# Reading a Nanobody Interface with NapD, Substitution by Substitution

Our target was the chaperone NapD from Chitinibacteraceae.

Target sequence: MNIFSLVIRAVPGQLDTVKAAVAAVPGVEIHVEHEGKLIITVEDVPGVRCTEMLTRIQNIPNVASATLAYEYCDEENAPPKTLKQEQ

Starting nanobody, numbered sequentially along the chain: QVQLVESGGALVQPGGSLRLSCAASGFTGFTLANRWYRQAPGKEREWVAGIRSRDGSTSYEDSVEGRFTISRDDARNTVYLQMNSLKPEDTAVYYCTKLVFYGAISLITEYWGQGTQVTVSS

The predicted pose of the binder on its target:
């Protein structure tokens, strides 16, 4: 499973149109809308790489910036990490 | 304090059924996925099943597909693993996990429960 998070800023006055276009991208979920920003996650989907999805999002009209905030990469069938987080 | 607590592990005969539960508490982030893993004595931990929050899609390791079902009850903050047609090779400690997104700091992390023992023998 590969997931990354993005912080997206829209051109002023264009947040609603950017939000609609971003929400239409497969594997995207919008989590936060705050002060002209969207914080989203992008999952891998069949037939499309997450890096290809990043490029699609960066090229959406009226996106002023799209910044990668975090990348999570783990194989569903791979052995998991055994690290325990203490409170 | 965040917690994942597995329950429902038991000794059962071959061909039997069990339902494992994974109760979550104290989480403030957004759940991206829930997964079950198992570890048999002397073996590496292996992925068993997963459910994605975005679309509810489920996936299974080949040896359990058709016998095991992952499900989620959001009202109870609980994930289940229904295990049918149990075999001796299903004997393991079963762990639930929760993949969580914290939007304020853009962090994705995976939490693990302590595990519940399932033993399938005659």
């Amino acid at each position: 499973m590969n997931i990354f998070s993005l912080v997206i800023r829209a051109v002023p006055g264009q947040l609603d149109t950017v939000k609609a276009a971003v929400a239409a991208v497969p594997g995207v979920e919008i989590h936060v809308e705050h002060e002209g920003k969207l914080i989203i996650t992008v999952e891998d989907v069949p037939g499309v790489r997450c890096t290809e999805m990043l490029t699609r999002i960066q090229n959406i009209p009226n996106v002023a910036s799209a910044t990668l905030a975090y990348e999570y990469c783990d194989e569903e069938n791979a052995p998991p990490k055994t690290l325990k987080q203490e409170q | 304090q965040v917690q994942l607590v597995e329950s429902g592990g038991a000794l059962v005969q071959p061909g039997g059924s069990l339902r494992l539960s994974c109760a979550a508490s104290g989480f403030t982030g957004f759940t991206l996925a829930n997964r079950w893993y198992r570890q048999a004595p002397g073996k590496e931990r292996e992925w068993v099943a997963g459910i994605r929050s975005r679309d509810g899609s489920t996936s299974y390791e080949d040896s359990v597909e058709g016998r095991f079902t992952i499900s989620r009850d959001d009202a109870r903050n609980t994930v289940y693993l229904q295990m049918n047609s149990l075999k001796p090779e299903d004997t393991a400690v079963y762990y639930c996990t929760k993949l969580v997104f914290y939007g304020a700091i853009s962090l994705i992390t995976e939490y693990w429960g302590q595990g519940t023992q399932v033993t399938v023998s005659s």

Every structure and outcome here was predicted by a model, and none was measured in an experiment.

## Step 1: Leu99 to Trp and Ile108 to Leu

We began in the binder's CDR3, with Leu99 to Trp and Ile108 to Leu, a pair predicted to be severely damaging. Leu99 had rested against target Tyr72, while Ile108 had touched target Ile3, Tyr70 and Tyr72 and made a backbone hydrogen bond to Tyr70. The model could not place the variant reliably. A bulky indole or a shifted branch point may have spoiled the fit, but we could not tell which. The starting design remained the parent sequence, the best so far and the basis for the next step.

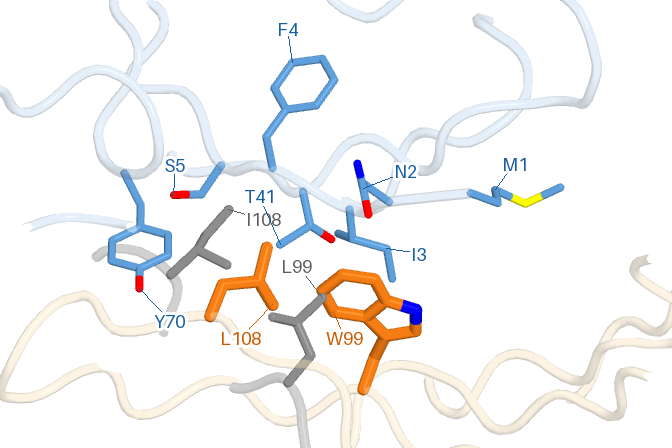
Binder Leu99 to Trp and Ile108 to Leu, with old side chains in gray, new ones in orange, and target residues including Ile3, Thr41 and Tyr70 in blue. Only one of the repeated predictions is pictured each time, with dashes for its possible hydrogen bonds; the description keeps to bonds found in a majority of the models.

## Step 2: Arg54 to Asn

In CDR2, Arg54 to Asn made the nanobody far less likely to bind, by the model. The arginine had lain against target Gly27 and formed a salt bridge with target Glu43. Asparagine is shorter and uncharged, and the variant found no dependable binding position. This parent sequence probably relied on the charge pair, and it kept its arginine.

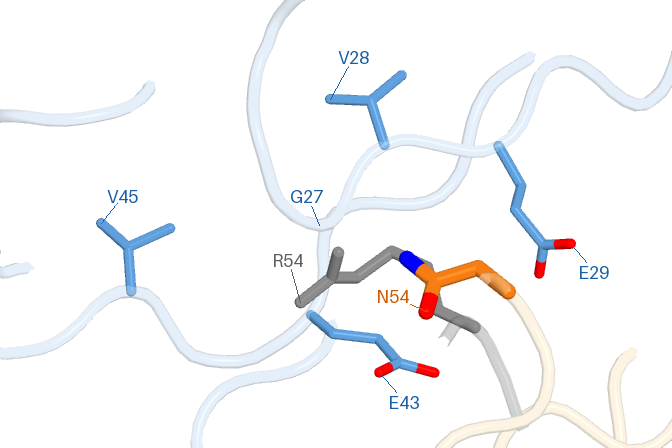
Binder Arg54 to Asn, near target Gly27, Glu29 and Glu43.

## Step 3: Ser106 to Leu

Back in CDR3, Ser106 to Leu was predicted to be advantageous. The small, polar serine had only grazed the target, whereas leucine settled against target Val7, Ile39 and Ala69. Those strand residues formed a hydrophobic patch, and covering it plausibly explained the gain. Elsewhere, binder Arg35 picked up a contact with target Met1, and binder Ile108 lost its backbone hydrogen bond to target Tyr70. Leu106 was carried forward.

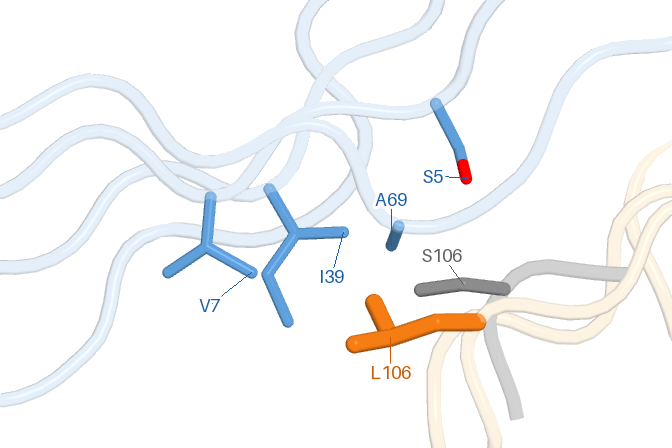
Binder Ser106 to Leu, with target Ser5, Val7, Ile39 and Ala69.

## Step 4: Asn34 to Met and Leu107 to Pro

Asn34 to Met in CDR1 and Leu107 to Pro in CDR3 were together predicted to be tolerated, with no clear change. Position 34 made no lasting target contact in either form, and proline touched target Tyr70 as leucine had. The binder did shift, however, and its Leu106 left the hydrophobic patch. The contacts did not explain why that loss cost so little. Neither substitution was kept.

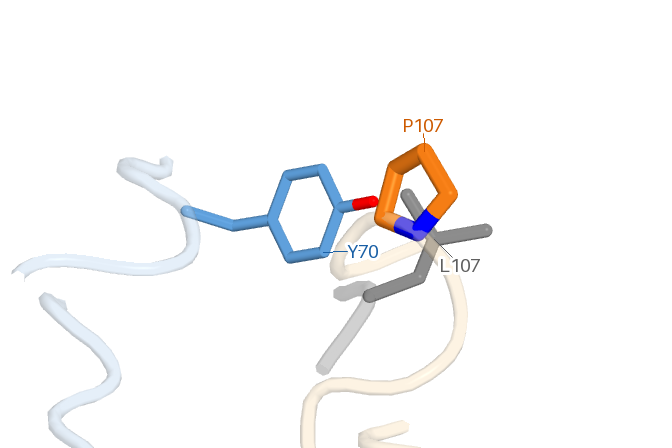
Binder Leu107 to Pro, beside target Tyr70.

## Step 5: Ile108 to Pro

With Ile108 to Pro in CDR3, the model judged binding much less likely. Isoleucine had nestled among target Ile3, Phe4, Tyr70 and Tyr72, and with proline no convincing complex emerged. Proline offers less hydrophobic reach and restricts the backbone, so it may have disturbed both the packing and the shape of the loop. The parent sequence stood.

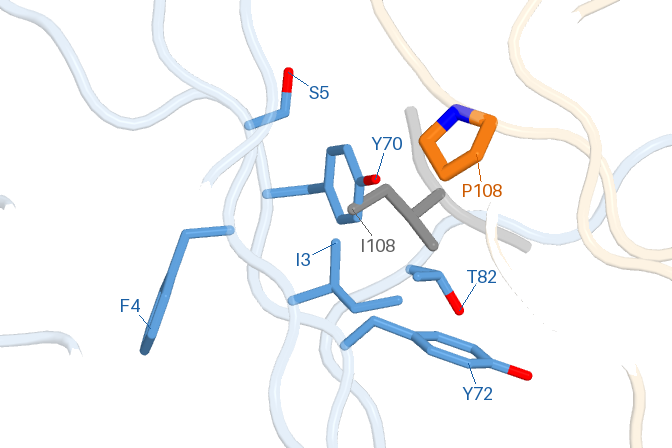
Binder Ile108 to Pro, among target Ile3, Phe4, Tyr70 and Tyr72.

## Step 6: Arg54 to Asn and Leu99 to Phe

This step combined Arg54 to Asn in CDR2 with Leu99 to Phe in CDR3, and the predicted damage was heavy. Arg54 had reached target Gly27, Glu29 and Glu43, and Leu99 had met target Tyr72, but the variant's placement was uncertain. Since the asparagine alone had been very harmful in step 2, we learned little about the phenylalanine. Both were dropped.

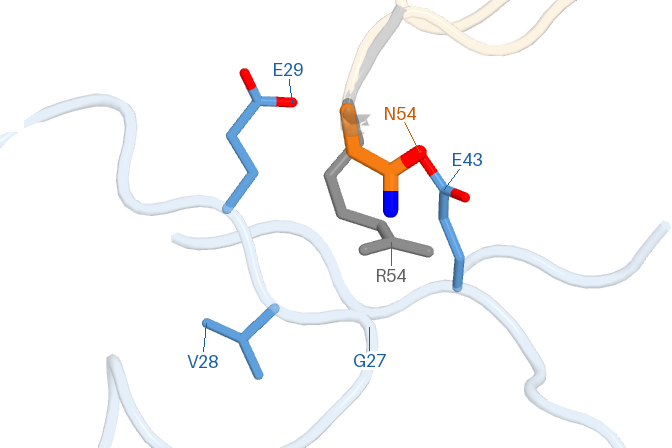
Binder Arg54 to Asn near target Gly27, Glu29 and Glu43, with the variant overlaid on the parent's pose.

## Step 7: Leu106 to Asn and Ile108 to Val

Two CDR3 substitutions, Leu106 to Asn and Ile108 to Val, left the design far less likely to bind, by the model. No trustworthy arrangement was found. Asparagine put a polar amide where leucine had covered target Val7, Ile39 and Ala69, and valine shortened the side chain that had met target Ile3, Tyr70 and Tyr72. Lost hydrophobic contact at either site could have been responsible, and the pair was discarded.

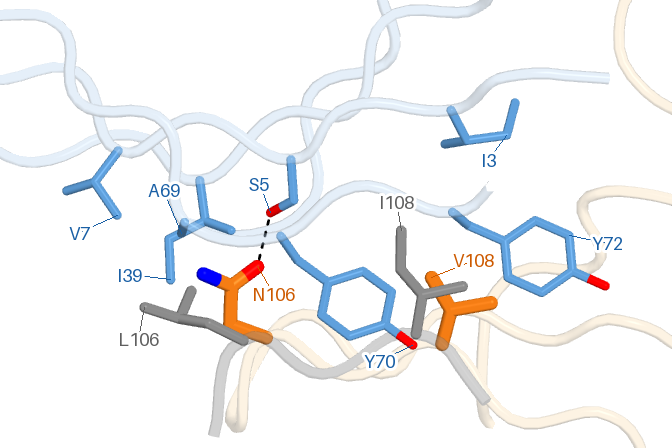
Binder Leu106 to Asn and Ile108 to Val, with target Ile3, Val7, Ile39, Ala69, Tyr70 and Tyr72.

## Step 8: Arg52 to Asp and Ile108 to Pro

Next came Arg52 to Asp in CDR2 with Ile108 to Pro in CDR3, predicted to be strongly damaging. Arg52 had formed salt bridges with target Glu43, Asp44 and Glu76, an acidic cluster that would be expected to repel aspartate. The variant had no well-defined position, but the proline alone had already produced that result, so the cost of reversing the charge stayed unknown. The parent sequence was unchanged.

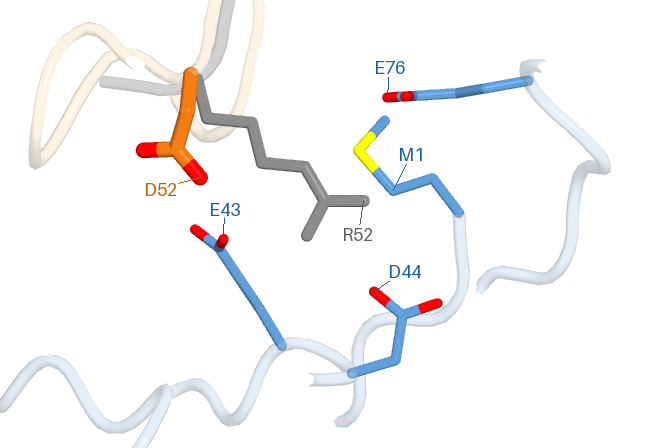
Binder Arg52 to Asp near target Met1, Glu43, Asp44 and Glu76, with the variant overlaid on the parent's pose.

## Step 9: Thr109 to Glu

Thr109 to Glu, in CDR3, left the nanobody about as likely to bind as before, by the model. Neither side chain engaged the target consistently, which probably explained why a new charge made so little difference, even right beside binder Ile108. Threonine stayed.

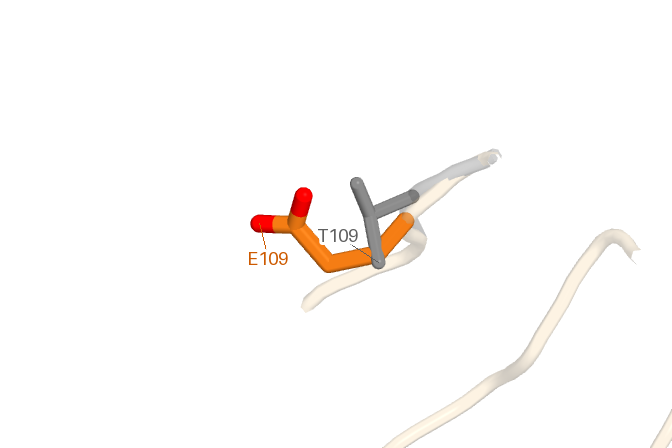
Binder Thr109 to Glu, with no target residue near enough to be drawn.

## Step 10: Ser59 to Asp and Phe101 to Ser

For Ser59 to Asp in CDR2 with Phe101 to Ser in CDR3, the model predicted severe damage. Ser59 had hydrogen-bonded to target Glu76, and the Phe101 ring had spread across target Ser5, His31, Ile39 and Thr41. The variant could not be positioned with any certainty. Removing that broad contact was one plausible cause, and putting an acid beside Glu76 was another. Neither substitution went forward.

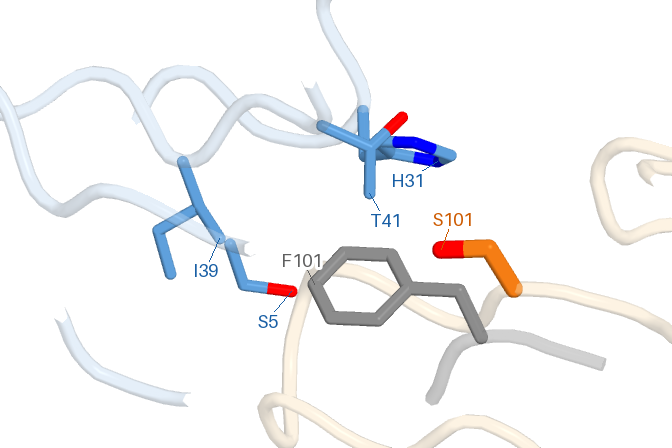
Binder Phe101 to Ser, facing target Ser5, His31, Ile39 and Thr41.

## Step 11: Phe30 to Glu and Leu99 to Phe

Phe30 to Glu in CDR1, paired with Leu99 to Phe in CDR3, made predicted binding much less likely. Phe30 had leaned on target His31 and Leu99 on target Tyr72, and the model gave no reliable picture of their replacements. Glutamate removed an aromatic surface, while phenylalanine may have been a poor fit at position 99. The two effects could not be separated, and the parent sequence was retained.

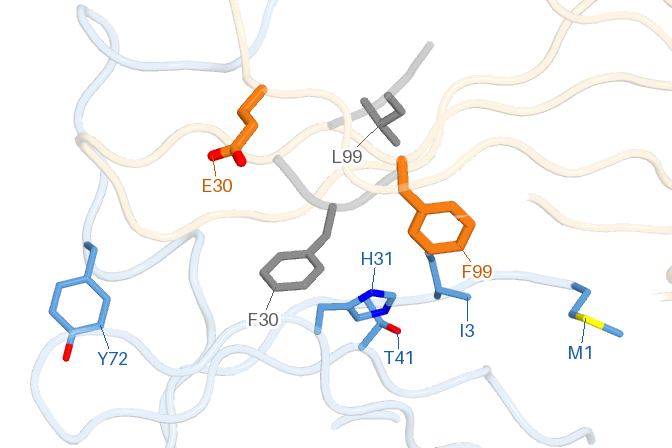
Binder Phe30 to Glu and Leu99 to Phe, with target residues including His31 and Tyr72.

## Step 12: Ala33 to Tyr and Gly103 to Pro

Ala33 to Tyr in CDR1, paired with Gly103 to Pro in CDR3, made the nanobody more likely to bind, by the model. Alanine had touched only target Met1, whereas tyrosine also reached target Ile3 and Glu43, forming a hydrogen bond with the glutamate. Glycine had merely brushed target Ile39, while proline sat against target Val32 and may have stiffened the loop.

The binder shifted, so that its Arg35 and Arg52 left target Met1, and Arg52 lost its salt bridge to target Asp44. Either substitution could have supplied the gain, and both entered the parent sequence.

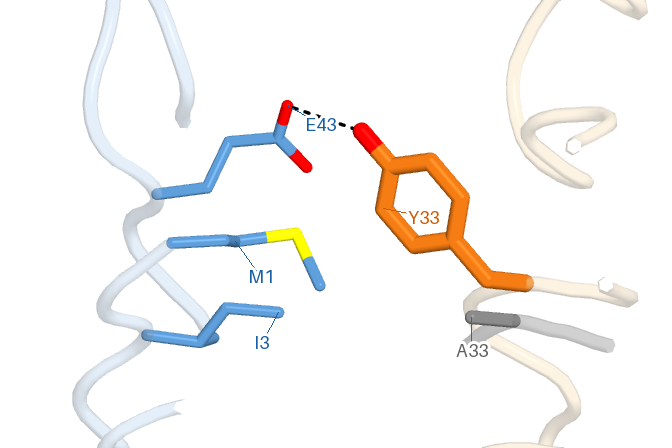
Binder Ala33 to Tyr, with target Met1, Ile3 and Glu43.

## Step 13: Phe101 to Glu and Ile108 to Pro

Within CDR3, Phe101 to Glu and Ile108 to Pro were predicted to be highly damaging. Glutamate put a charge where the ring had covered target Ile39 and its neighbors, and proline replaced the side chain lying against target Ile3, Tyr70 and Tyr72. No credible complex resulted. Given step 5, the proline could have accounted for this by itself. The variant was set aside.

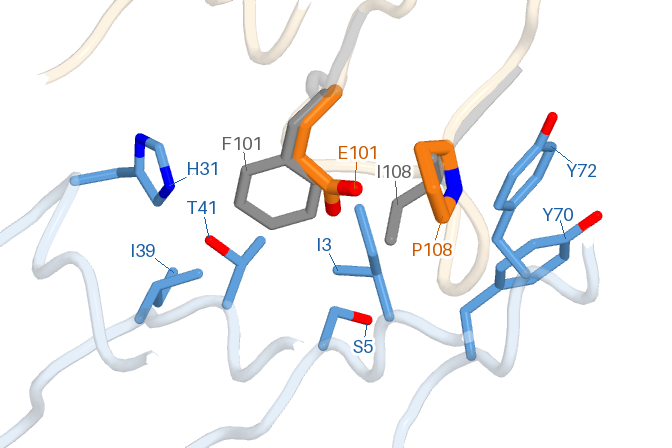
Binder Phe101 to Glu and Ile108 to Pro, overlaid on the parent's pose near target Ile3, His31, Ile39, Tyr70 and Tyr72.

## Step 14: Arg54 to Ala

Arg54 to Ala in CDR2 was predicted to be tolerated, roughly matching the parent sequence. By this point the arginine only rested against target Glu29, which alanine scarcely reached. Recall that in step 2 it had held a salt bridge to target Glu43. That bridge was now absent and binder Tyr33 engaged Glu43, which may be why the arginine had become dispensable. With no gain, alanine was not adopted.

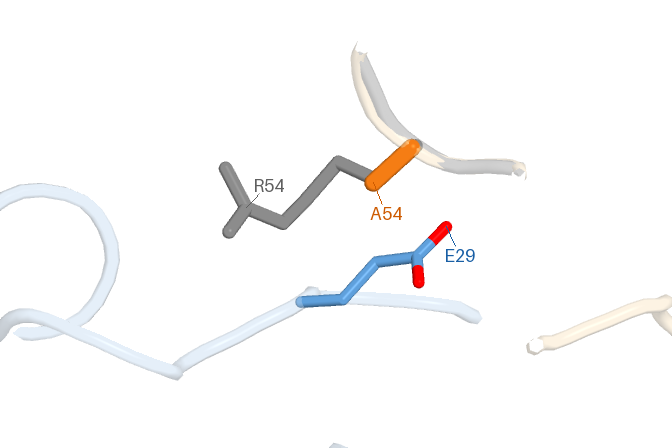
Binder Arg54 to Ala beside target Glu29, with the parent binder overlaid on the new pose.

## Step 15: Leu107 to Arg

The model predicted Leu107 to Arg, in CDR3, to be advantageous. Both side chains lay against target Tyr70, though the binder moved and its Arg35 lost a hydrogen bond to target Tyr72. Arginine can stack its charged group on an aromatic ring and is more comfortable in water than leucine. Either property might have helped, but the contacts alone did not explain the gain. Arg107 joined the parent sequence.

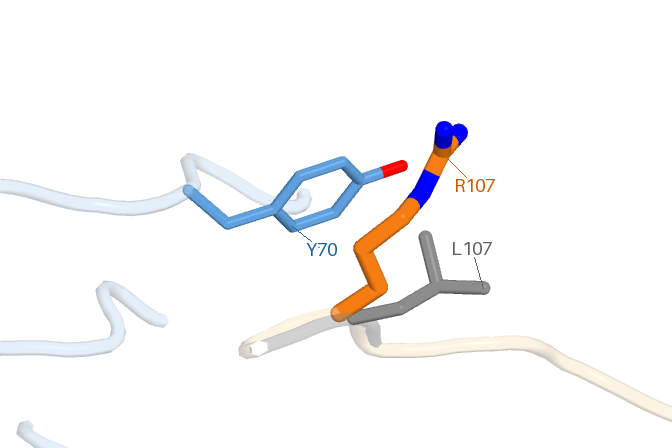
Binder Leu107 to Arg, beside target Tyr70.

## Step 16: Leu99 to Tyr

After Leu99 to Tyr in CDR3, the design was far less likely to bind, by the model. Tyrosine still touched target Tyr72, and as the binder shifted, its Pro103 even gained a contact with target Ile39. No lost contact accounted for the drop. Perhaps the site suited leucine's shape, and the larger ring forced a poorer overall fit. Leucine was kept.

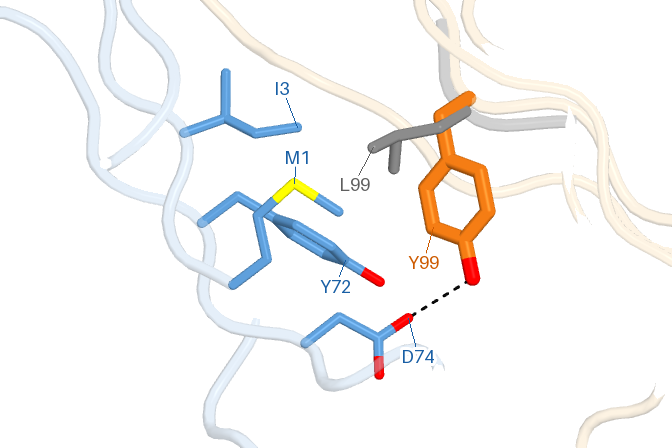
Binder Leu99 to Tyr, with target Met1, Ile3, Tyr72 and Asp74.

## Step 17: Leu99 to Asn

At the same position, Leu99 to Asn was predicted to be very damaging. Asparagine traded hydrophobic contact with target Tyr72 for a hydrogen bond, and the interface rearranged. Binder Tyr33 left target Glu43 for Asp74, binder Arg54 regained its salt bridge to Glu43, and binder Glu110 lost its hydrogen bond to Tyr72. Together with step 16, this suggested that both leucine's size and its nonpolar character mattered. The parent sequence held.

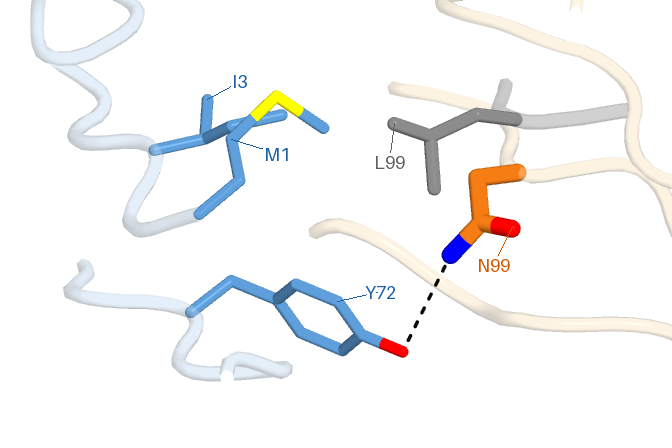
Binder Leu99 to Asn, with target Met1, Ile3 and Tyr72.

## Step 18: Arg54 to Tyr

Arg54 to Tyr in CDR2 made binding less likely, by the model. Tyrosine kept the contact with target Glu29, and binder Arg35 recovered its hydrogen bond to target Tyr72. Since alanine had been tolerated, lost charge alone seemed an unlikely cause. A rigid ring may have fitted less well, though the contacts did not show it. Arginine remained.

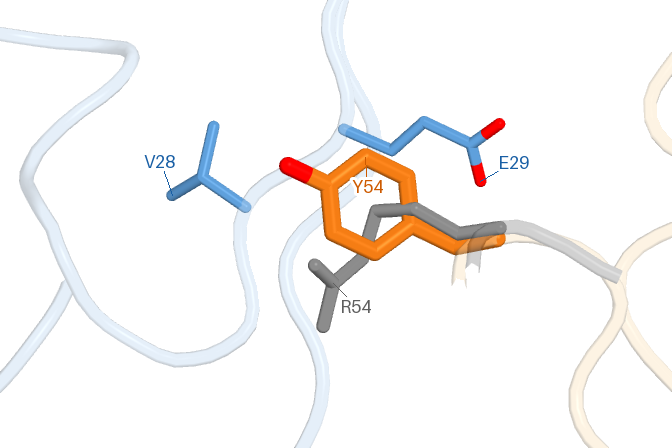
Binder Arg54 to Tyr, near target Val28 and Glu29.

## What the predictions favored for NapD

The best design came from step 15 and carried Ala33 to Tyr, Gly103 to Pro, Ser106 to Leu and Leu107 to Arg. Its interface was confidently modelled, and it was predicted to be far more likely to bind than the start.

Final sequence: QVQLVESGGALVQPGGSLRLSCAASGFTGFTLYNRWYRQAPGKEREWVAGIRSRDGSTSYEDSVEGRFTISRDDARNTVYLQMNSLKPEDTAVYYCTKLVFYPAILRITEYWGQGTQVTVSS

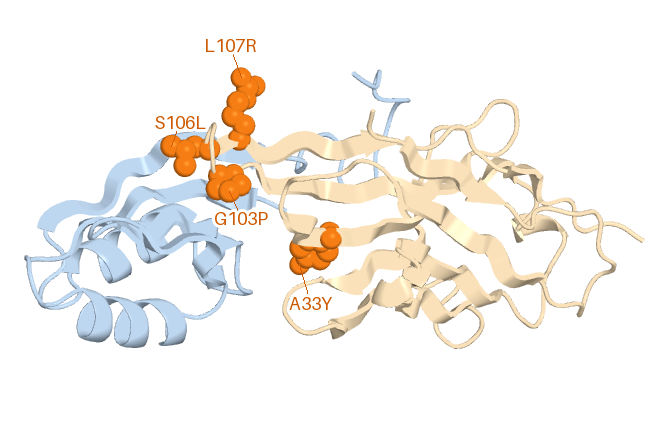
The final complex, with NapD in pale blue, the nanobody in pale orange and side chains that differ from the start as orange spheres.

So what did this target want? Above all, the predictions favored hydrophobic CDR3 side chains across its strands: Leu99 against target Tyr72, Leu106 over target Val7, Ile39 and Ala69, and Ile108 among target Ile3, Tyr70 and Tyr72. The ring of binder Phe101 covered target Ser5, His31, Ile39 and Thr41, although it was never changed alone.

Around that core, they favored arginine at binder position 107 beside target Tyr70 and, as a pair, binder Tyr33 and Pro103, reaching target Glu43 and Val32 respectively. Binder Arg35 and Arg52 supplied positive partners for target Asp74 and Glu43, while the value of binder Arg54 appeared to depend on its surroundings.

In the binder, the predictions argued against proline at 108, a bulky ring or polar amide at 99, tyrosine at 54, and asparagine at 54 while the arginine there held a salt bridge.